# Editing an antibody Fv against an Actinocatenispora SH3 domain-containing protein

Target sequence: MLDTPSMSAVCGELPRAGETVLIGPSAGPHFAHSYWFRVSAVRPSGESGWVYLDGIDPLTDDSIERSLFVRIEGLVIRR

Starting antibody Fv: VH: QITLKESGPTLVKPTQTLTLTCTFSGFSLTTSGIEVSWIRQPPGKALEWLASIFGDDDKDYNPSLKSRLTVTKDTSKNQVVLTMTNMDPVDTATYYCARISYTAFAYWGQGTLVTVSS VL: DIQMTQSPSSLSTSVGDRVTITCRASQDIYTVLAWYQQKPGKAPKLLIYDASNLQSGVASRFSGSGSGTDFTFTISSLQPEDVATYFCQQSLGDPWTFGQGTKLEIK

Backbone model:
């Protein structure tokens, strides 16, 4: 059988701290552009199918943790 | 403005260890989400990703080369260092350092040609 | 490893022509694909990221489309300064891999 690169990228699963996820329109309607976001923590949101991802936004220089409200089904995890 | 520049030897003998330095400006490699990578290109051939290092000091290596590669950073000097052991003539390439923006390498150094020859 | 296959390997056409280059991934990479331009002796220049997003400062004649395994890069009207090698890259899975490139020339 061919390579199993799905071990390198996973869609629709809950990420873990230290993983990098693709944030973009599939992860929520309020995201205009896709970018890699490195997760420092995953927190429950109380909304089925949605979580908060904490991490430092790589597009800014402020080193301030951001909390992103994301749809689990729309997440792509980079391995 | 973000810039990166590679420096190091241009000629290396087979079996020697290559050490390349990427000196960058316009950002600090202390933020966990910032990622700097090493990529090489043999003459006339495709680019090959080698390694990445994050601001939190996490590292990723190309599995086919992992045993030969070490990437480190020196945040006080705004530098990333690549070490590659047991060089061979097939490793002759232009070596680039580059930085991700969004999902792709938006910023590249000018590259440095490393020739591996007796 | 995710293999990236480009077509054609070279292309010679006229100023003003529409240019189409394709890239196929050996497995689903969703939209995590970039297109680069490289001129001799220079570093690659990012043109398109995430399959279809134009990088800041890049001319609007360049565009990209596709998802999954099949991707297309288009130059709507070829200009003399577009003579270069173009290649795709997936950044979904380790190792990140690049296409072999398409050398574009003007007749």
């Amino acid at each position: 059988m061919l390579d199993t690169p799905s071990m390198s990228a996973v869609c629709g699963e809950l990420p873990r701290a230290g993983e990098t996820v693709l944030i973009g329109p599939s992860a929520g309607p309020h995201f205009a552009h896709s970018y890699w976001f490195r997760v420092s923590a995953v927190r429950p949101s109380g909304e089925s199918g949605w979580v908060y991802l904490d991490g430092i936004d790589p597009l800014t220089d402020d080193s301030i943790e951001r909390s992103l409200f994301v749809r689990i089904e729309g997440l792509v995890i980079r391995r | 403005q973000i810039t990166l520049k590679e420096s190091g030897p241009t000629l290396v003998k087979p079996t020697q260890t290559l050490t390349l330095t990427c000196t960058f400006s316009g950002f600090s490699l202390t933020t966990s989400g910032i990622e700097v990578s090493w990529i090489r290109q043999p003459p006339g051939k495709a680019l090959e990703w080698l390694a990445s290092i994050f601001g939190d000091d996490d590292k990723d290596y190309n599995p086919s080369l992992k045993s030969r590669l070490t990437v480190t950073k020196d945040t006080s000097k705004n530098q990333v260092v690549l070490t590659m052991t047991n060089m061979d003539p097939v490793d002759t390439a232009t070596y680039y350092c580059a930085r991700i923006s969004y999902t792709a390498f938006a910023y590249w150094g000018q590259g440095t040609l490393v020739t591996v020859s007796s | 490893d995710i293999q990236m296959t480009q077509s054609p390997s070279s292309l010679s056409t006229s100023v003003g022509d529409r240019v189409t280059i394709t890239c196929r991934a050996s497995q689903d990479i969703y939209t995590v694909l970039a297109w680069y331009q490289q001129k001799p002796g220079k570093a690659p220049k990012l043109l398109i990221y995430d399959a279809s997003n134009l990088q800041s400062g890049v001319a609007s004649r360049f565009s990209g489309s596709g998802s999954g395994t099949d991707f297309t890069f288009t130059i709507s009207s070829l200009q003399p300064e577009d003579v270069a090698t173009y290649f795709c890259q997936q950044s979904l899975g380790d190792p990140w891999t690049f296409g072999q490139g398409t050398k574009l020339e003007i007749k």

The target is an SH3 domain-containing protein from Actinocatenispora, or possibly one domain of it. The site combines positively charged R38 and R78, an aromatic-rich stretch from H33 to W36, and nonpolar residues such as L22, I56, P58 and V76.

Binder residues are marked heavy or light, and all others are the target's. Numbering runs sequentially along each chain, not by an antibody scheme. All structures and outcomes here are model predictions, untested by experiment.

## Step 1: heavy T31N and light Y30F

Heavy T31 touches I56 and hydrogen-bonds to S63, while light Y30 rests on V76. What is the expected affinity change with heavy T31N and light Y30F?

Result: An increase, making this variant the current lead. Heavy N31 keeps I56 and hydrogen-bonds to the backbone of D57 and T60. Light F30 touches C11 as well as V76. The amide's reach and the less polar ring may both help.

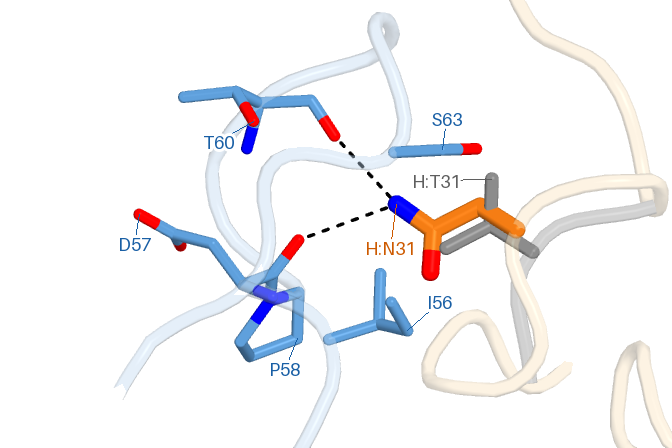
Heavy T31N near I56, D57, T60 and S63, with the old side chain gray, the new one orange and target residues blue. Here and below, any dashes link polar atoms that lie close in one sampled model; the text goes by what most predictions agree on, which may be fewer bonds.

## Step 2: heavy N31T and heavy E35Q

Heavy N31 bonds to the target backbone, and heavy E35 forms a salt bridge with R78. Would a variant with heavy N31T and heavy E35Q bind less well than the current lead?

Result: Yes, it is predicted to bind far less well, and no reliable pose emerges. The starting design tolerates heavy T31, so suspicion falls on removing the charge that pairs with R78.

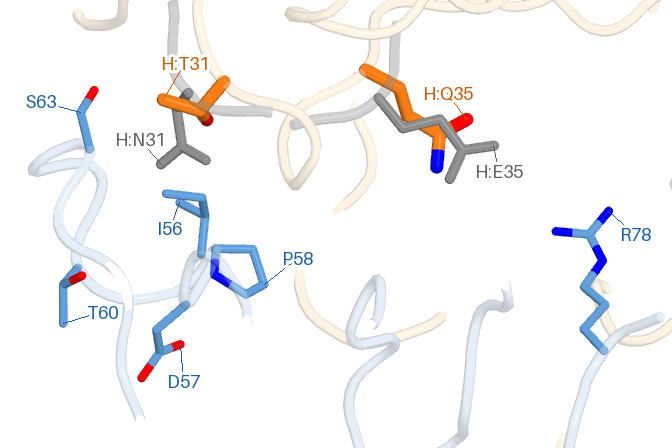
Heavy N31T and heavy E35Q, with I56, D57, T60 and R78.

## Step 3: heavy D56N and light F30Y

Heavy D56 lies against R38 in a salt bridge, and light F30 touches C11 and V76. How does binding with heavy D56N and light F30Y compare with the current lead's?

Result: Predicted binding is weaker. Heavy N56 makes no lasting contact, light Y30 keeps only V76, and heavy N31 loses its bond to D57, although light D94 now meets R79. The missing salt bridge is a plausible cause, but the restored hydroxyl may contribute.

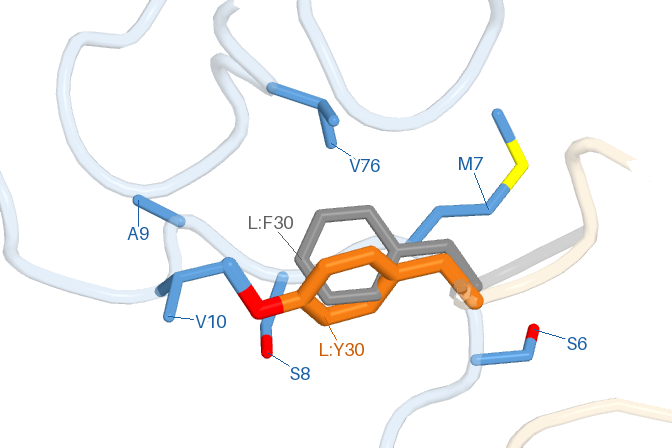
Light F30Y near A9, V10 and V76, with the old binder laid onto the new pose.

## Step 4: heavy F54W and light D94N

Heavy F54 lies against R38, while light D94 only grazes M7. What happens to affinity when heavy F54W and light D94N are introduced?

Result: Predicted affinity falls. Heavy W54 still meets R38, but heavy D56 no longer presses against that arginine. Light N94 merely brushes S6 and M7. The larger ring may crowd the arrangement around R38.

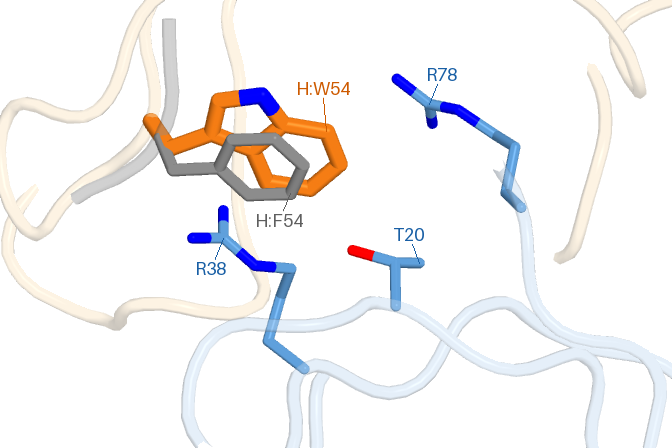
Heavy F54W with T20, R38 and R78.

## Step 5: heavy I34N and heavy F54E

Heavy I34 skims P58, T60 and D61, and heavy F54 contacts R38. What do heavy I34N and heavy F54E do to affinity?

Result: They lower predicted affinity sharply. Without a dependable pose, contacts cannot explain why. Both edits replace hydrophobic side chains with polar ones, which could disturb the binder's loops or its fit against R38.

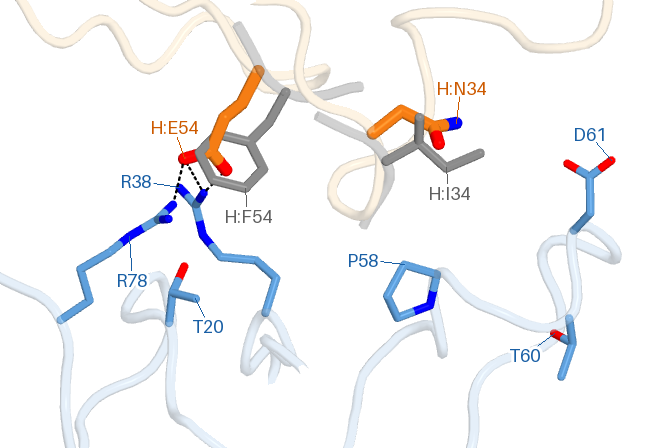
Heavy F54E and heavy I34N, with R38, P58, D61 and R78.

## Step 6: heavy E35A and light V32F

Heavy E35 pairs with R78, and light V32 touches L22. What affinity change is expected from heavy E35A and light V32F?

Result: A large decrease, with the binder's placement uncertain. As in step 2, the acid facing R78 is gone, which suggests that it matters. The bulk of light F32 could also be responsible.

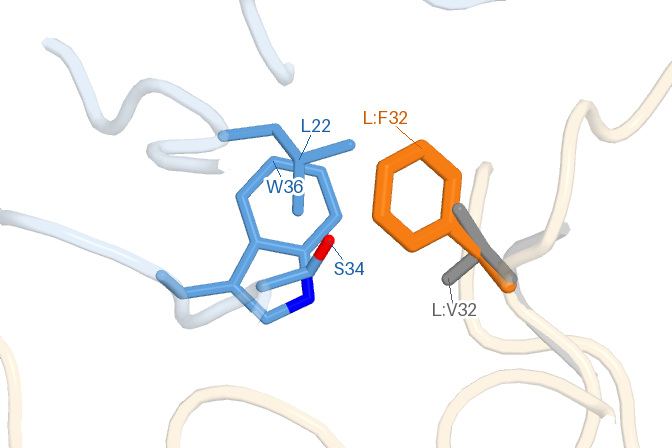
Light V32F near L22, S34 and W36, with the variant laid onto the earlier design's pose.

## Step 7: heavy S101R and light V32P

Heavy S101 has no consistent target contact, while light V32 sits against L22. Would heavy S101R with light V32P bind less well than the current lead?

Result: No, it is predicted to bind better and becomes the current lead. Heavy R101 hydrogen-bonds to the L59 backbone, and light P32 meets W36. Light F30 gains L22 and S26, and light L92 forms a backbone hydrogen bond with R79. Heavy D60 loses its salt bridge to R78, and heavy D56 its packing against R38. Arginine's reach and proline's compact, rigid ring may outweigh those losses.

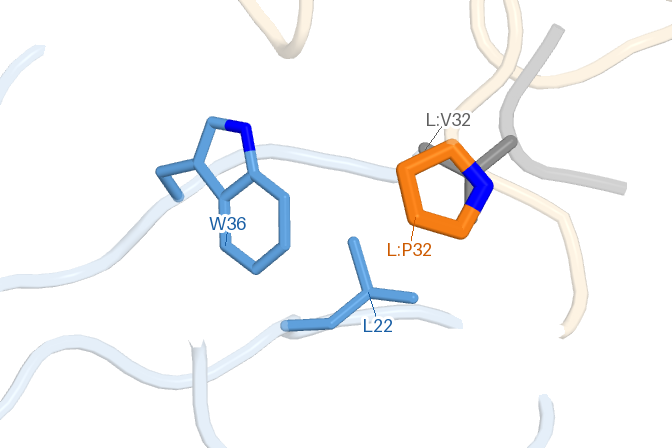
Light V32P with L22 and W36.

## Step 8: heavy G33A and heavy A106G

Heavy G33 makes only glancing contact with R38, I56 and P58, and heavy A106 has no regular target partner. How does the variant with heavy G33A and heavy A106G compare in binding?

Result: It is modelled to bind more tightly and becomes the current lead. Heavy A33 nestles against I56 and P58, while heavy N31 gives up I56 and its bond to D57. The added methyl plausibly fills a small nonpolar gap, though heavy G106 could act indirectly.

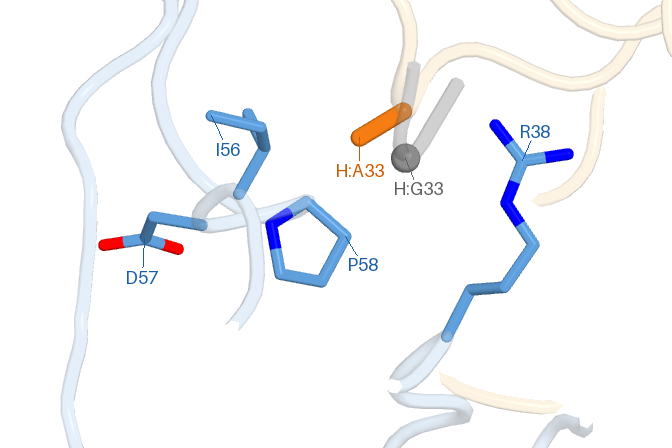
Heavy G33A with R38, I56, D57 and P58.

## Step 9: heavy F54L and light D94S

Heavy F54 rests on R38. Light D94 now touches R79, and their backbones hydrogen-bond. What happens to affinity with heavy F54L and light D94S?

Result: Predicted affinity falls steeply. Heavy L54 still contacts R38, but light S94 hardly reaches R79. Despite gains elsewhere, the bonds from heavy S32 to R38 and heavy R101 to L59 disappear. Leucine may be a poor substitute for a flat aromatic face beside arginine, though the edits are not separated.

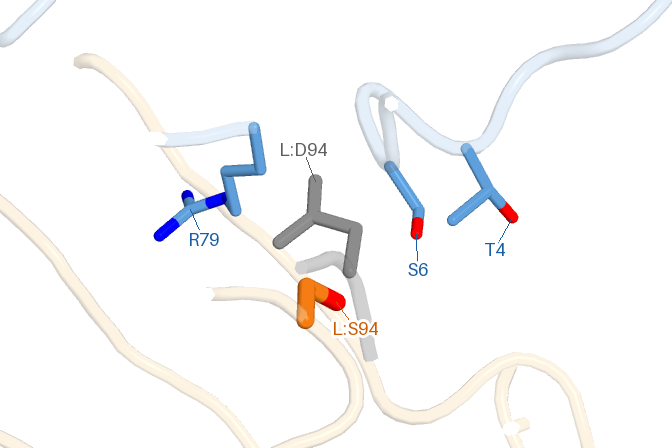
Light D94S with T4, S6 and R79.

## Step 10: heavy F27L and light F30V

Heavy F27 grazes D61, while light F30 spans L22, S26 and V76. What do heavy F27L and light F30V do to affinity?

Result: Nothing meaningful. Predicted affinity holds steady, and the current lead stays. Light V30 retains only V76, and heavy N31 loses its bond to T60. However, heavy L27 settles against D61, and heavy R101 gains a salt bridge with D61 and a bond to the P58 backbone. Gains and losses may cancel.

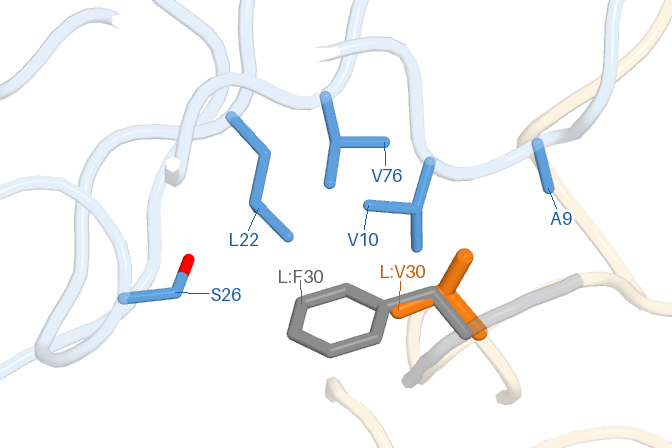
Light F30V with L22, S26 and V76.

## Step 11: light P32L and light S91G

Light P32 lies against W36, and light S91 brushes W36 and R78. What is the expected affinity change for light P32L with light S91G?

Result: A large decrease. Light L32 touches L22 and W36, and the light G91 backbone bonds to W36. Yet backbone bonds from heavy S32 to R38 and heavy T103 to W36 vanish, and light F30 leaves L22. Removing proline while adding glycine may make the loops too flexible.

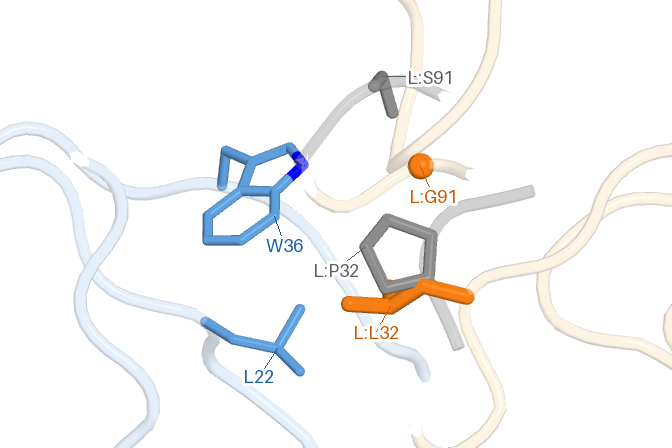
Light P32L and light S91G, with L22 and W36.

## Step 12: heavy E35Q and heavy F54W

Heavy E35 pairs with R78, and heavy F54 leans on R38. Would heavy E35Q with heavy F54W bind less well than the current lead?

Result: Yes, far less well in the prediction, which yields no trustworthy pose. Each edit has already appeared in a losing pair. The repeated loss of a clear pose without heavy E35 suggests that its salt bridge anchors the binder.

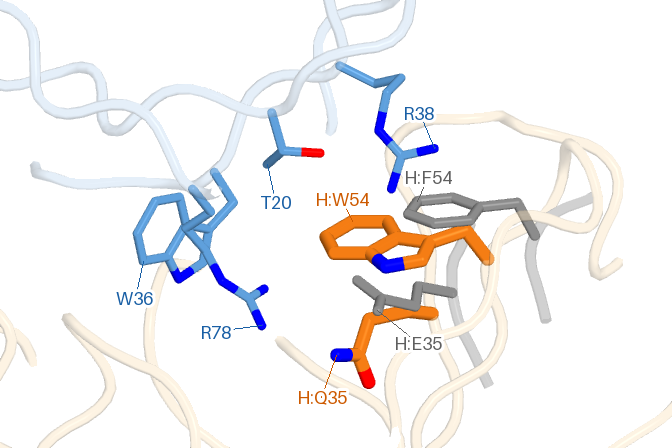
Heavy F54W and heavy E35Q, with T20, W36, R38 and R78.

## Step 13: heavy F54K and heavy R101V

Heavy F54 contacts R38, while heavy R101 touches L59 and bonds to its backbone. How does binding with heavy F54K and heavy R101V compare with the current lead's?

Result: Computed binding is much weaker. Heavy K54 still touches R38 but puts positive charge close to it and to R78, probably causing repulsion. Heavy V101 cannot make a side-chain hydrogen bond and loses hold of L59. A new bond from heavy R99 to the P58 backbone does not compensate.

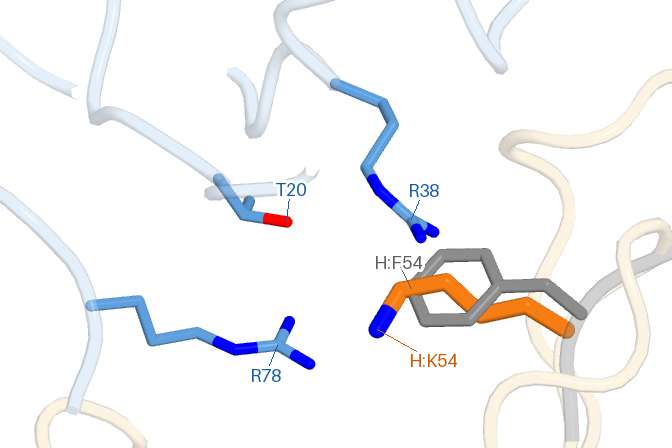
Heavy F54K with T20, R38 and R78.

## Step 14: heavy F105L and light D94S

Heavy F105 makes no persistent target contact. Light D94 touches R79 and shares a backbone hydrogen bond with it. What happens to affinity when heavy F105L and light D94S are introduced?

Result: Predicted affinity rises, and this becomes the current lead. Light S94 keeps the backbone bond, light S91 gains a hydrogen bond to W36, and light W96 leaves R78. Heavy L105 also lacks a regular target partner, so the contacts explain little. Since light S94 is tolerated here, heavy F54L looks the likelier culprit in step 9.

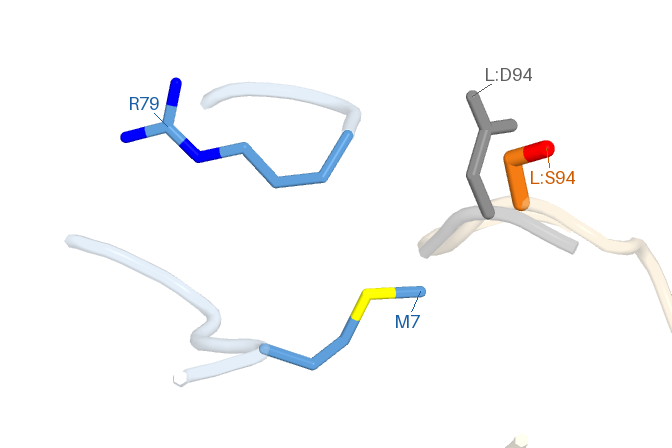
Light D94S with M7 and R79.

## Step 15: heavy F54E and heavy Y102Q

Heavy F54 meets R38. Heavy Y102 lies across H33, S34, Y35 and L59, with its backbone bonded to that of W36. What do heavy F54E and heavy Y102Q do to affinity?

Result: They lower predicted affinity greatly. Heavy E54 forms a salt bridge with R38, but heavy Q102 keeps only L59 and the backbone bond. Heavy S32, heavy R99 and heavy R101 lose their polar links to R38, D61 and L59, respectively. A new charge pair apparently cannot replace the aromatic packing.

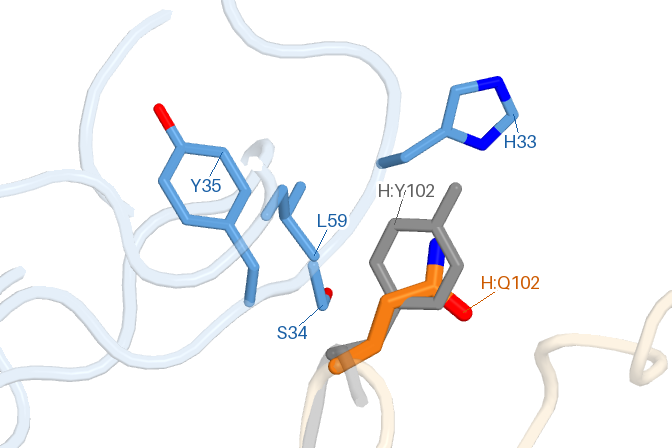
Heavy Y102Q with H33, S34, Y35 and L59.

## Step 16: heavy Y102V and light S94T

Heavy Y102 covers H33 to Y35 and L59, while light S94 bonds to R79 through the backbone. What affinity change is expected from heavy Y102V and light S94T?

Result: A large decrease, with no convincing pose to inspect. Valine is probably too small to cover the tyrosine's patch, consistent with step 15, although light T94 may share the blame.

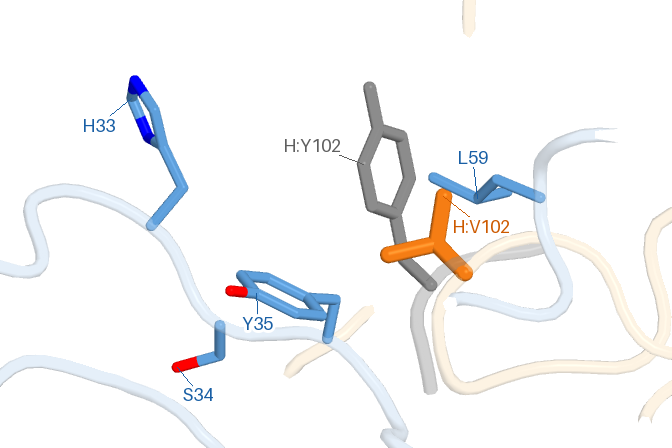
Heavy Y102V with H33, S34, Y35 and L59.

## What this target wants from a binder

The best design comes from step 14 and is predicted to bind far better than the start. It carries heavy-chain edits T31N, G33A, S101R, F105L and A106G, and light-chain edits Y30F, V32P and D94S.

Final sequence: VH: QITLKESGPTLVKPTQTLTLTCTFSGFSLTNSAIEVSWIRQPPGKALEWLASIFGDDDKDYNPSLKSRLTVTKDTSKNQVVLTMTNMDPVDTATYYCARIRYTALGYWGQGTLVTVSS VL: DIQMTQSPSSLSTSVGDRVTITCRASQDIFTPLAWYQQKPGKAPKLLIYDASNLQSGVASRFSGSGSGTDFTFTISSLQPEDVATYFCQQSLGSPWTFGQGTKLEIK

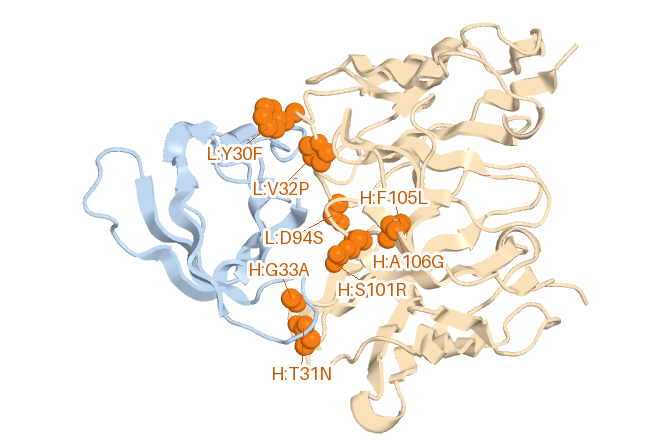
The final complex, with the target pale blue, the binder pale orange and side chains that differ from the start as orange spheres.

The predictions favor acids facing the target's arginines: heavy E35 at R78, and heavy D56 and heavy D58 at R38. They also favor phenylalanine at heavy 54 against R38, and tyrosine at heavy 102 across H33 to Y35 and L59, with heavy T103 alongside at W36.

Around this core, they favor compact side chains, with heavy A33 against I56 and P58 and light P32 against W36. A long hydrogen-bond donor at heavy 101 reaches the L59 backbone, and a nonpolar residue at light 30 suits V76. Light L92 and light S94 hold R79 through their backbones.

Because the edits come in pairs, these individual preferences remain inferences. The predictions argue against neutralizing heavy E35 or heavy D56, replacing heavy F54 or heavy Y102, placing positive charge near R38 and R78, and loosening the light-chain loops beside W36.